# Nanobody variants against a DsrE/DsrF-like family protein

Target, a DsrE/DsrF-like family protein from Eubacteriales: MELMKVVFHINEIDKWKTVLANTNNFIKDIGKENVKVEIVANGAAVLIFATSDQNKKNIEIDEISRLSTIGVKINLCKNSLIGFDINDTTLPEYTEVVPSAITKLVKLQMEGYAYIKP

Starting nanobody, numbered sequentially along the chain: EVQLVESGGGLVQAGGSLRLFCAASGFTYPIYLTAWLRQAPGKRREWVAYISSSGFAYYADSVRDRFTISRDNAKNTVSLQMNSLKPEDTAIYFCAAVVDVPGDNVDYTEEELHWGQGTQVTVSS

None of these binders was made or assayed; all structures and effects on binding are predictions.

## 1. D100→R/L113→M

D100→R/L113→M, both in CDR3, was predicted to strengthen binding over the start and became the reference. Binder D100 had no stable partner, whereas R100 just reached target N11 and E12. Binder L113 had grazed target G83, while M113 packed against target F84. A positive charge near E12 and a flexible hydrophobic chain against F84 may each have helped, but their effects were not separated.

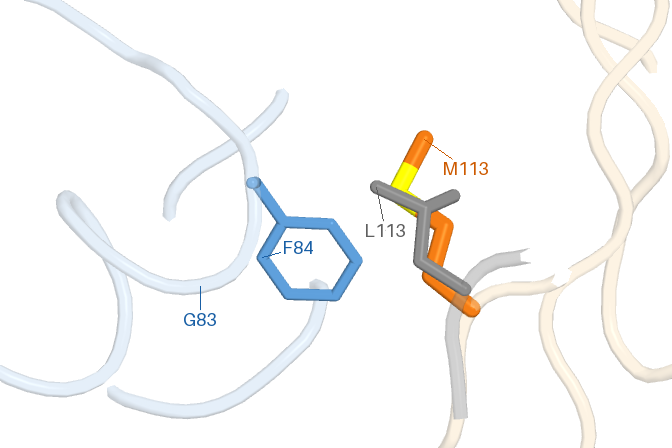
L113→M beside target G83 and F84, with the old side chain in gray, the new one in orange and target residues in blue. Dashes in these pictures mark polar contacts in a single prediction; the description keeps to bonds found in a majority of the models.

## 2. Y108→F

Y108→F in CDR3 left the modelled interaction about as strong as before, and the reference was kept. The tyrosine had no lasting contact, while the phenylalanine lay against target I102. Elsewhere, binder D61 exchanged hydrogen bonds to the backbone of target T51 and D53 for packing with Q54, so gains and losses may have cancelled.

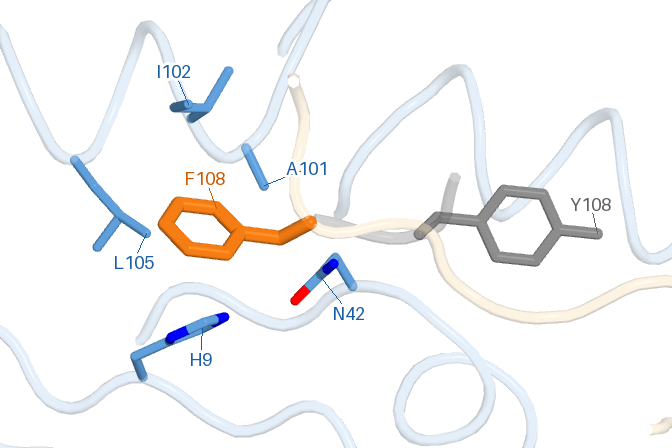
Y108→F near target A101, I102 and L105, with the old binder superposed on the new pose.

## 3. Y32→P/Y108→F

With Y32→P/Y108→F, the modelled interaction became much weaker. In the reference, Y32 in CDR1 rested against target E12, I13 and A44 and hydrogen-bonded to the I13 backbone. The variant could not be placed reliably on the target. Since Y108→F alone had been neutral, proline was the likely cause: it removed the ring and hydroxyl and may have distorted the loop.

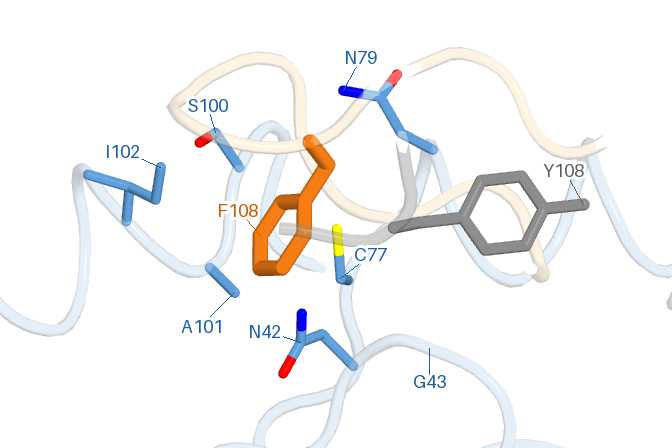
Y108→F near target C77, S100 and I102, with the variant superposed on the earlier design's pose.

## 4. Y32→A

Y32→A was predicted to weaken binding greatly. Alanine kept none of the tyrosine's contacts with target E12, I13 and A44. The binder also shifted, and its Y58 and D61 lost hydrogen bonds to the target. This suggested that the tyrosine helped to position the whole nanobody, a job beyond the reach of a methyl group.

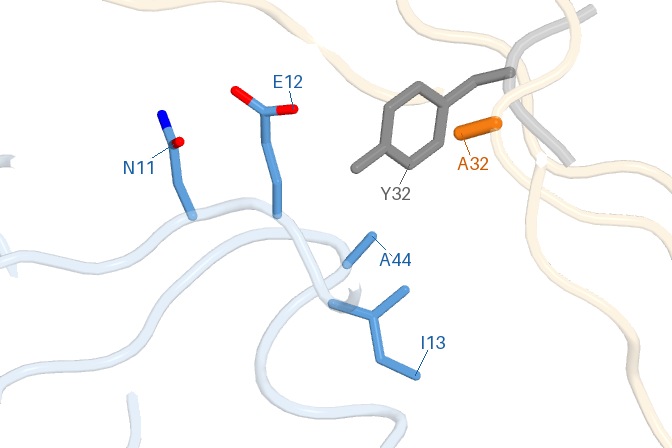
Y32→A with target N11, E12, I13 and A44.

## 5. Y32→R/M113→V

Y32→R/M113→V made the modelled interaction far weaker. The substitutions removed both the ring against target I13 and A44 and the methionine against target F84, and no dependable bound arrangement emerged. Charged arginine was probably a poor stand-in for tyrosine on that nonpolar surface, although the shorter valine may also have contributed.

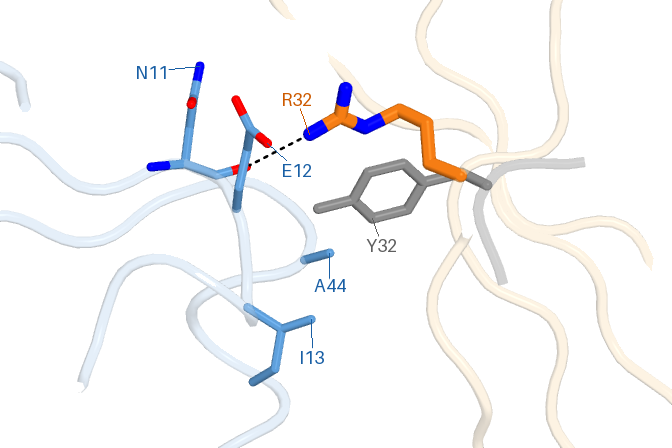
Y32→R beside target E12, I13 and A44.

## 6. V106→Q

Predicted binding was essentially unchanged by V106→Q, which was not carried forward. Neither side chain at this CDR3 position engaged the target consistently, which probably explained why a polar residue could replace a hydrophobic one.

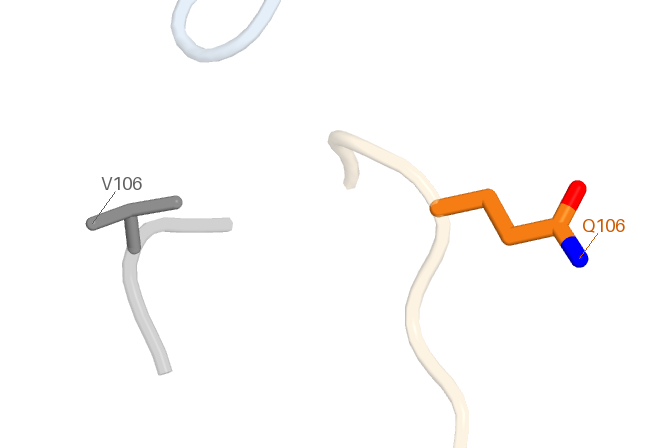
V106→Q with the old binder overlaid on the new pose and no target residue near enough to draw.

## 7. Y108→S

Y108→S had no appreciable effect on the modelled interaction, so the reference stood. Serine, like tyrosine, found no regular partner on the target. Together with Y108→F, this suggested that the interface did not depend on a ring at this CDR3 position.

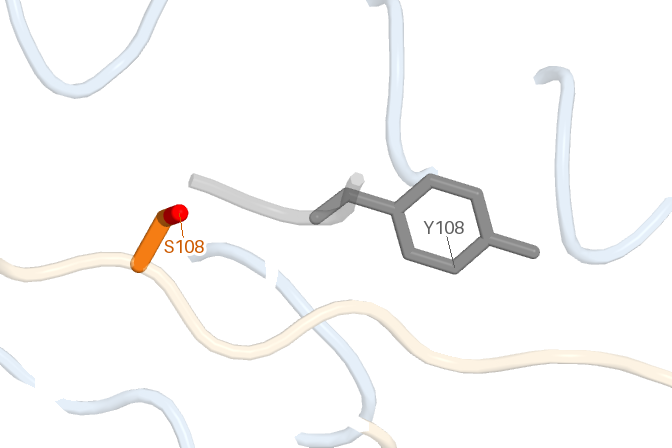
Y108→S with the old binder overlaid on the new pose, too far from the target for its residues to appear.

## 8. F56→L/E111→W

The modelled interaction got stronger with F56→L/E111→W, and this variant became the reference. In CDR3, E111 had packed against target G43 and F84 and hydrogen-bonded to the A44 backbone. W111 gave up that bond but covered target E12, G43, A44 and F84.

In CDR2, L56 lost the contact that F56 had made with target D14, and binder S52 and S54 lost their hydrogen bonds to it. A broad ring plausibly suited the largely nonpolar patch around target F84 better than a carboxylate, though neither substitution was made alone.

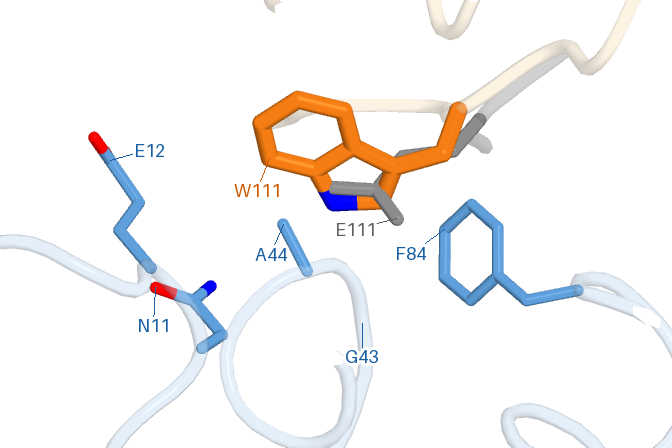
E111→W among target N11, E12, G43, A44 and F84.

## 9. Y32→N

Y32→N was predicted to weaken binding relative to the new reference. Asparagine reproduced neither the hydrogen bond to the target I13 backbone nor the packing with I13 and A44. Binder L33 picked up contact with target I13, and binder Y50 with target L47 and A50, perhaps cushioning the loss. A short polar side chain seemed unable to replace tyrosine.

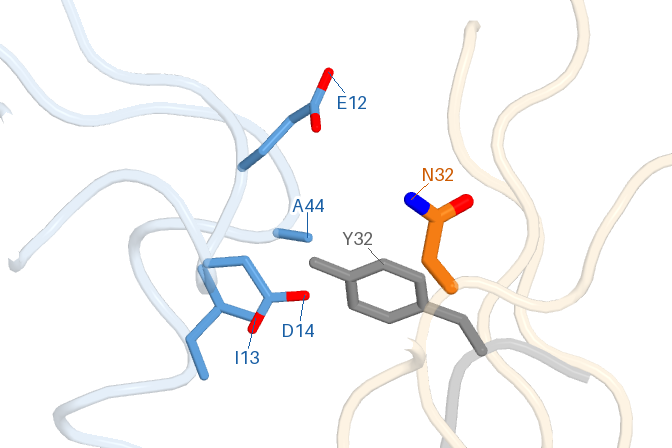
Y32→N with target E12, I13, D14 and A44.

## 10. W111→I

W111→I left the modelled interaction much weaker. Isoleucine still met target G43 and F84 but no longer reached E12 or A44, and added packing by binder Y50 and Y58 did not compensate. Hydrophobicity alone appeared insufficient here, probably because a compact, branched side chain covered less of the patch than a flat ring.

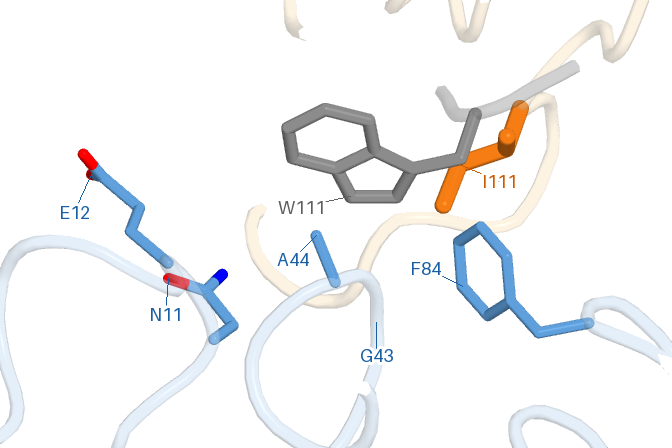
W111→I beside target E12, G43, A44 and F84.

## 11. Y58→G

Y58→G in CDR2 was predicted to strengthen binding, and the variant took over as the reference. Tyrosine and glycine both only brushed target T51, so the contact changes lay elsewhere. Binder S54 regained its hydrogen bond to target D14, binder L56 settled against target I13, and binder D65 formed a salt bridge with target K57. Binder Y50 lost its bond to the target L47 backbone. Removing a bulky, little-used ring may have let its neighbours fit better.

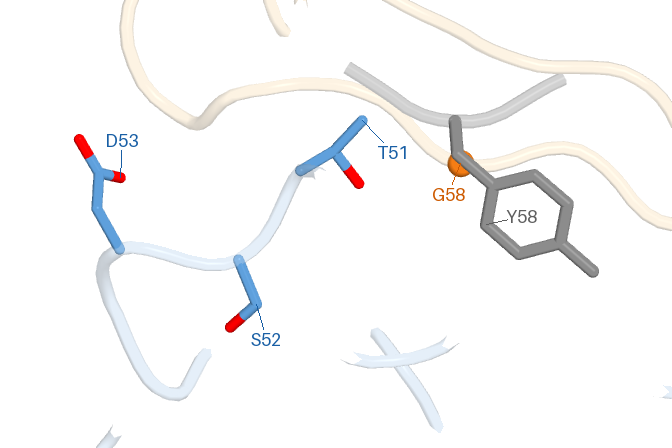
Y58→G near target T51, S52 and D53.

## 12. W111→V

Predicted binding weakened sharply with W111→V. Tryptophan had spanned target G43, A44 and F84, whereas valine retained only F84. Binder W115 also lost contact with target D85, although binder S52 gained a hydrogen bond to target D14. As with isoleucine, the side chain seemed too small for the patch.

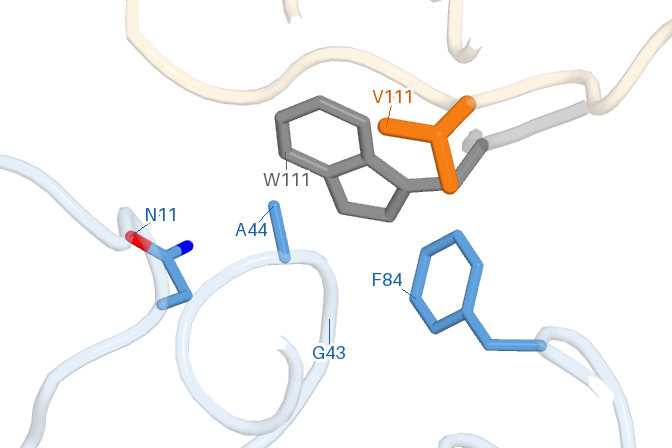
W111→V with target N11, G43, A44 and F84.

## 13. W111→L/M113→S

W111→L/M113→S produced a far weaker modelled interaction. Both original CDR3 residues had leaned on target F84, with W111 also covering target G43 and A44. The variant's placement was too uncertain for new contacts to be read. Loss of hydrophobic cover around F84 was a reasonable explanation, but each substitution's share remained unknown.

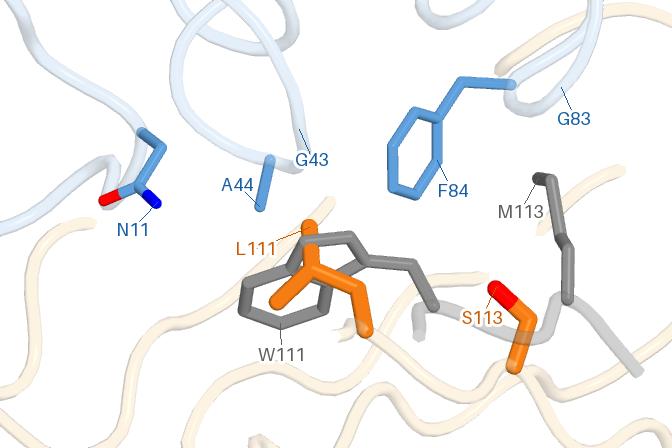
W111→L/M113→S near target G43, A44, G83 and F84.

## 14. S52→V/Y59→R

The CDR2 pair S52→V/Y59→R was predicted to weaken binding. Binder S52 had lightly touched target D14, and valine packed against target I13 instead. Binder Y59 had made a backbone hydrogen bond to target T51, which arginine only skimmed. Losing that bond may have outweighed the new packing, though either substitution could have been responsible.

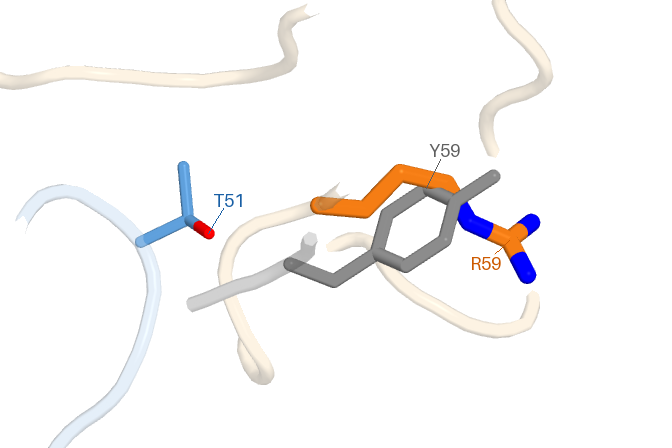
Y59→R beside target T51.

## 15. Y50→R/Y59→H

The modelled interaction got weaker with Y50→R/Y59→H in CDR2. R50 kept the tyrosine's packing with target I13 and T51 and added hydrogen bonds to T51 and the L47 backbone. With H59, the backbone hydrogen bond moved from target T51 to target S52.

The salt bridge between binder D65 and target K57 disappeared, but so did a close approach of like charges between binder D61 and target D53. These mixed changes did not clearly explain the result.

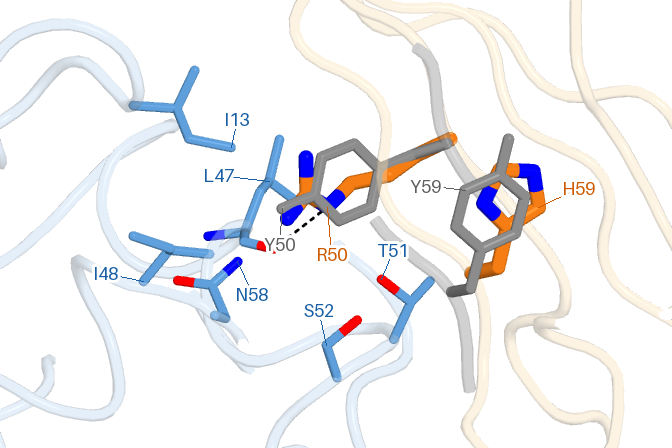
Y50→R/Y59→H with target I13, L47, T51 and S52.

## 16. Y50→V

Y50→V was predicted to weaken binding substantially. The tyrosine had lain against target I13 and T51, while valine made only marginal contact with T51. This position seemed to need a side chain long enough to bridge those residues.

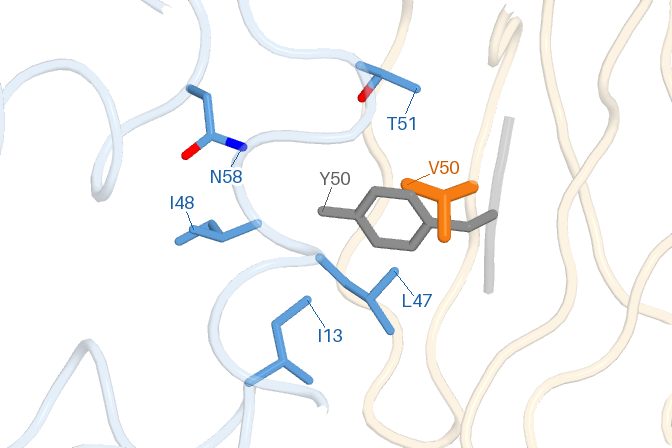
Y50→V near target I13, L47, I48 and T51.

## 17. Y32→P/R100→G

Y32→P/R100→G greatly weakened the modelled interaction. Proline lost the tyrosine's hold on target I13 and A44, and glycine removed the salt bridge that R100 made with target E12 in this reference. In the binder framework, W47 also lost contacts with target D85 and I86, and W115 with D85. The result matched the earlier sensitivity of position 32, leaving the separate cost of R100→G unresolved.

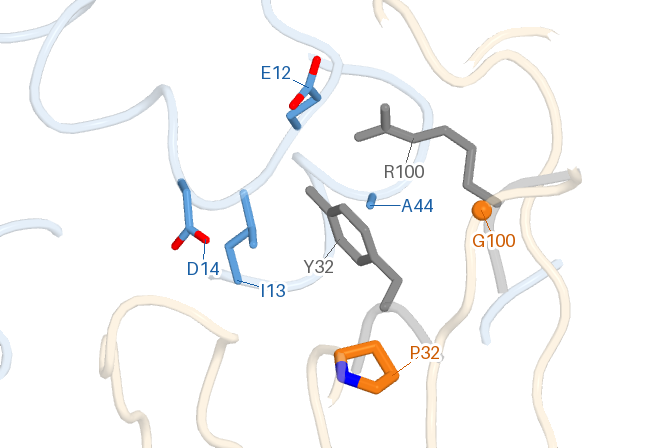
Y32→P/R100→G with target E12, I13, D14 and A44.

## 18. V101→L/W111→F

Predicted binding held about level with V101→L/W111→F in CDR3, and the reference was retained. Neither valine nor leucine at binder position 101 made a persistent contact. F111 covered target G43, A44 and F84 as tryptophan had. Set against the isoleucine and valine variants, this suggested that a broad aromatic face was the important feature.

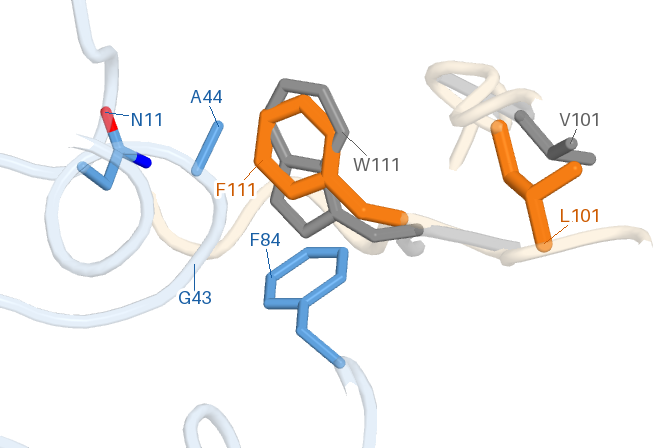
V101→L/W111→F with target N11, G43, A44 and F84.

## Final design and what the predictions favor

Variant 11 was the best overall, with a much stronger modelled interaction than the start and a confidently predicted interface. It carried F56→L/Y58→G/D100→R/E111→W/L113→M.

Final sequence: EVQLVESGGGLVQAGGSLRLFCAASGFTYPIYLTAWLRQAPGKRREWVAYISSSGLAGYADSVRDRFTISRDNAKNTVSLQMNSLKPEDTAIYFCAAVVRVPGDNVDYTEWEMHWGQGTQVTVSS

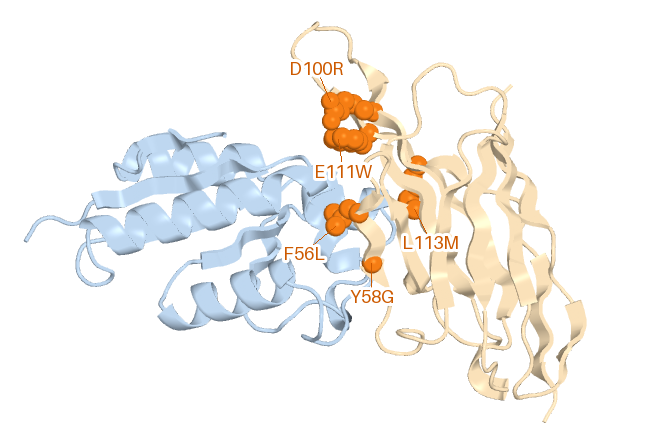
The whole final complex, with the target in pale blue, the binder in pale orange and side chains that differ from the start as orange spheres.

The predictions favor aromatic side chains at binder positions 32, 50 and 111. Tyrosine at 32 packs against target I13 and A44 and bonds to the I13 backbone. Tyrosine at 50 bridges target I13 and T51. Tryptophan at 111, or apparently phenylalanine, covers target G43, A44 and F84.

Around these, the favored design places M113 against target F84 and R100 opposite target E12, although those residues were introduced together. Its framework W47 lies across target L47, A50, F84 and I86, and its R45 and D65 pair with target D85 and K57, respectively; these framework positions were never varied. Glycine is preferred to tyrosine at binder position 58, while positions 106 and 108 appear tolerant.

The predictions argue against replacing binder Y32, shortening Y50 or putting a branched aliphatic residue at 111. They also disfavor the paired CDR2 substitutions that removed the backbone hydrogen bond from binder position 59 to target T51, even where these added other contacts.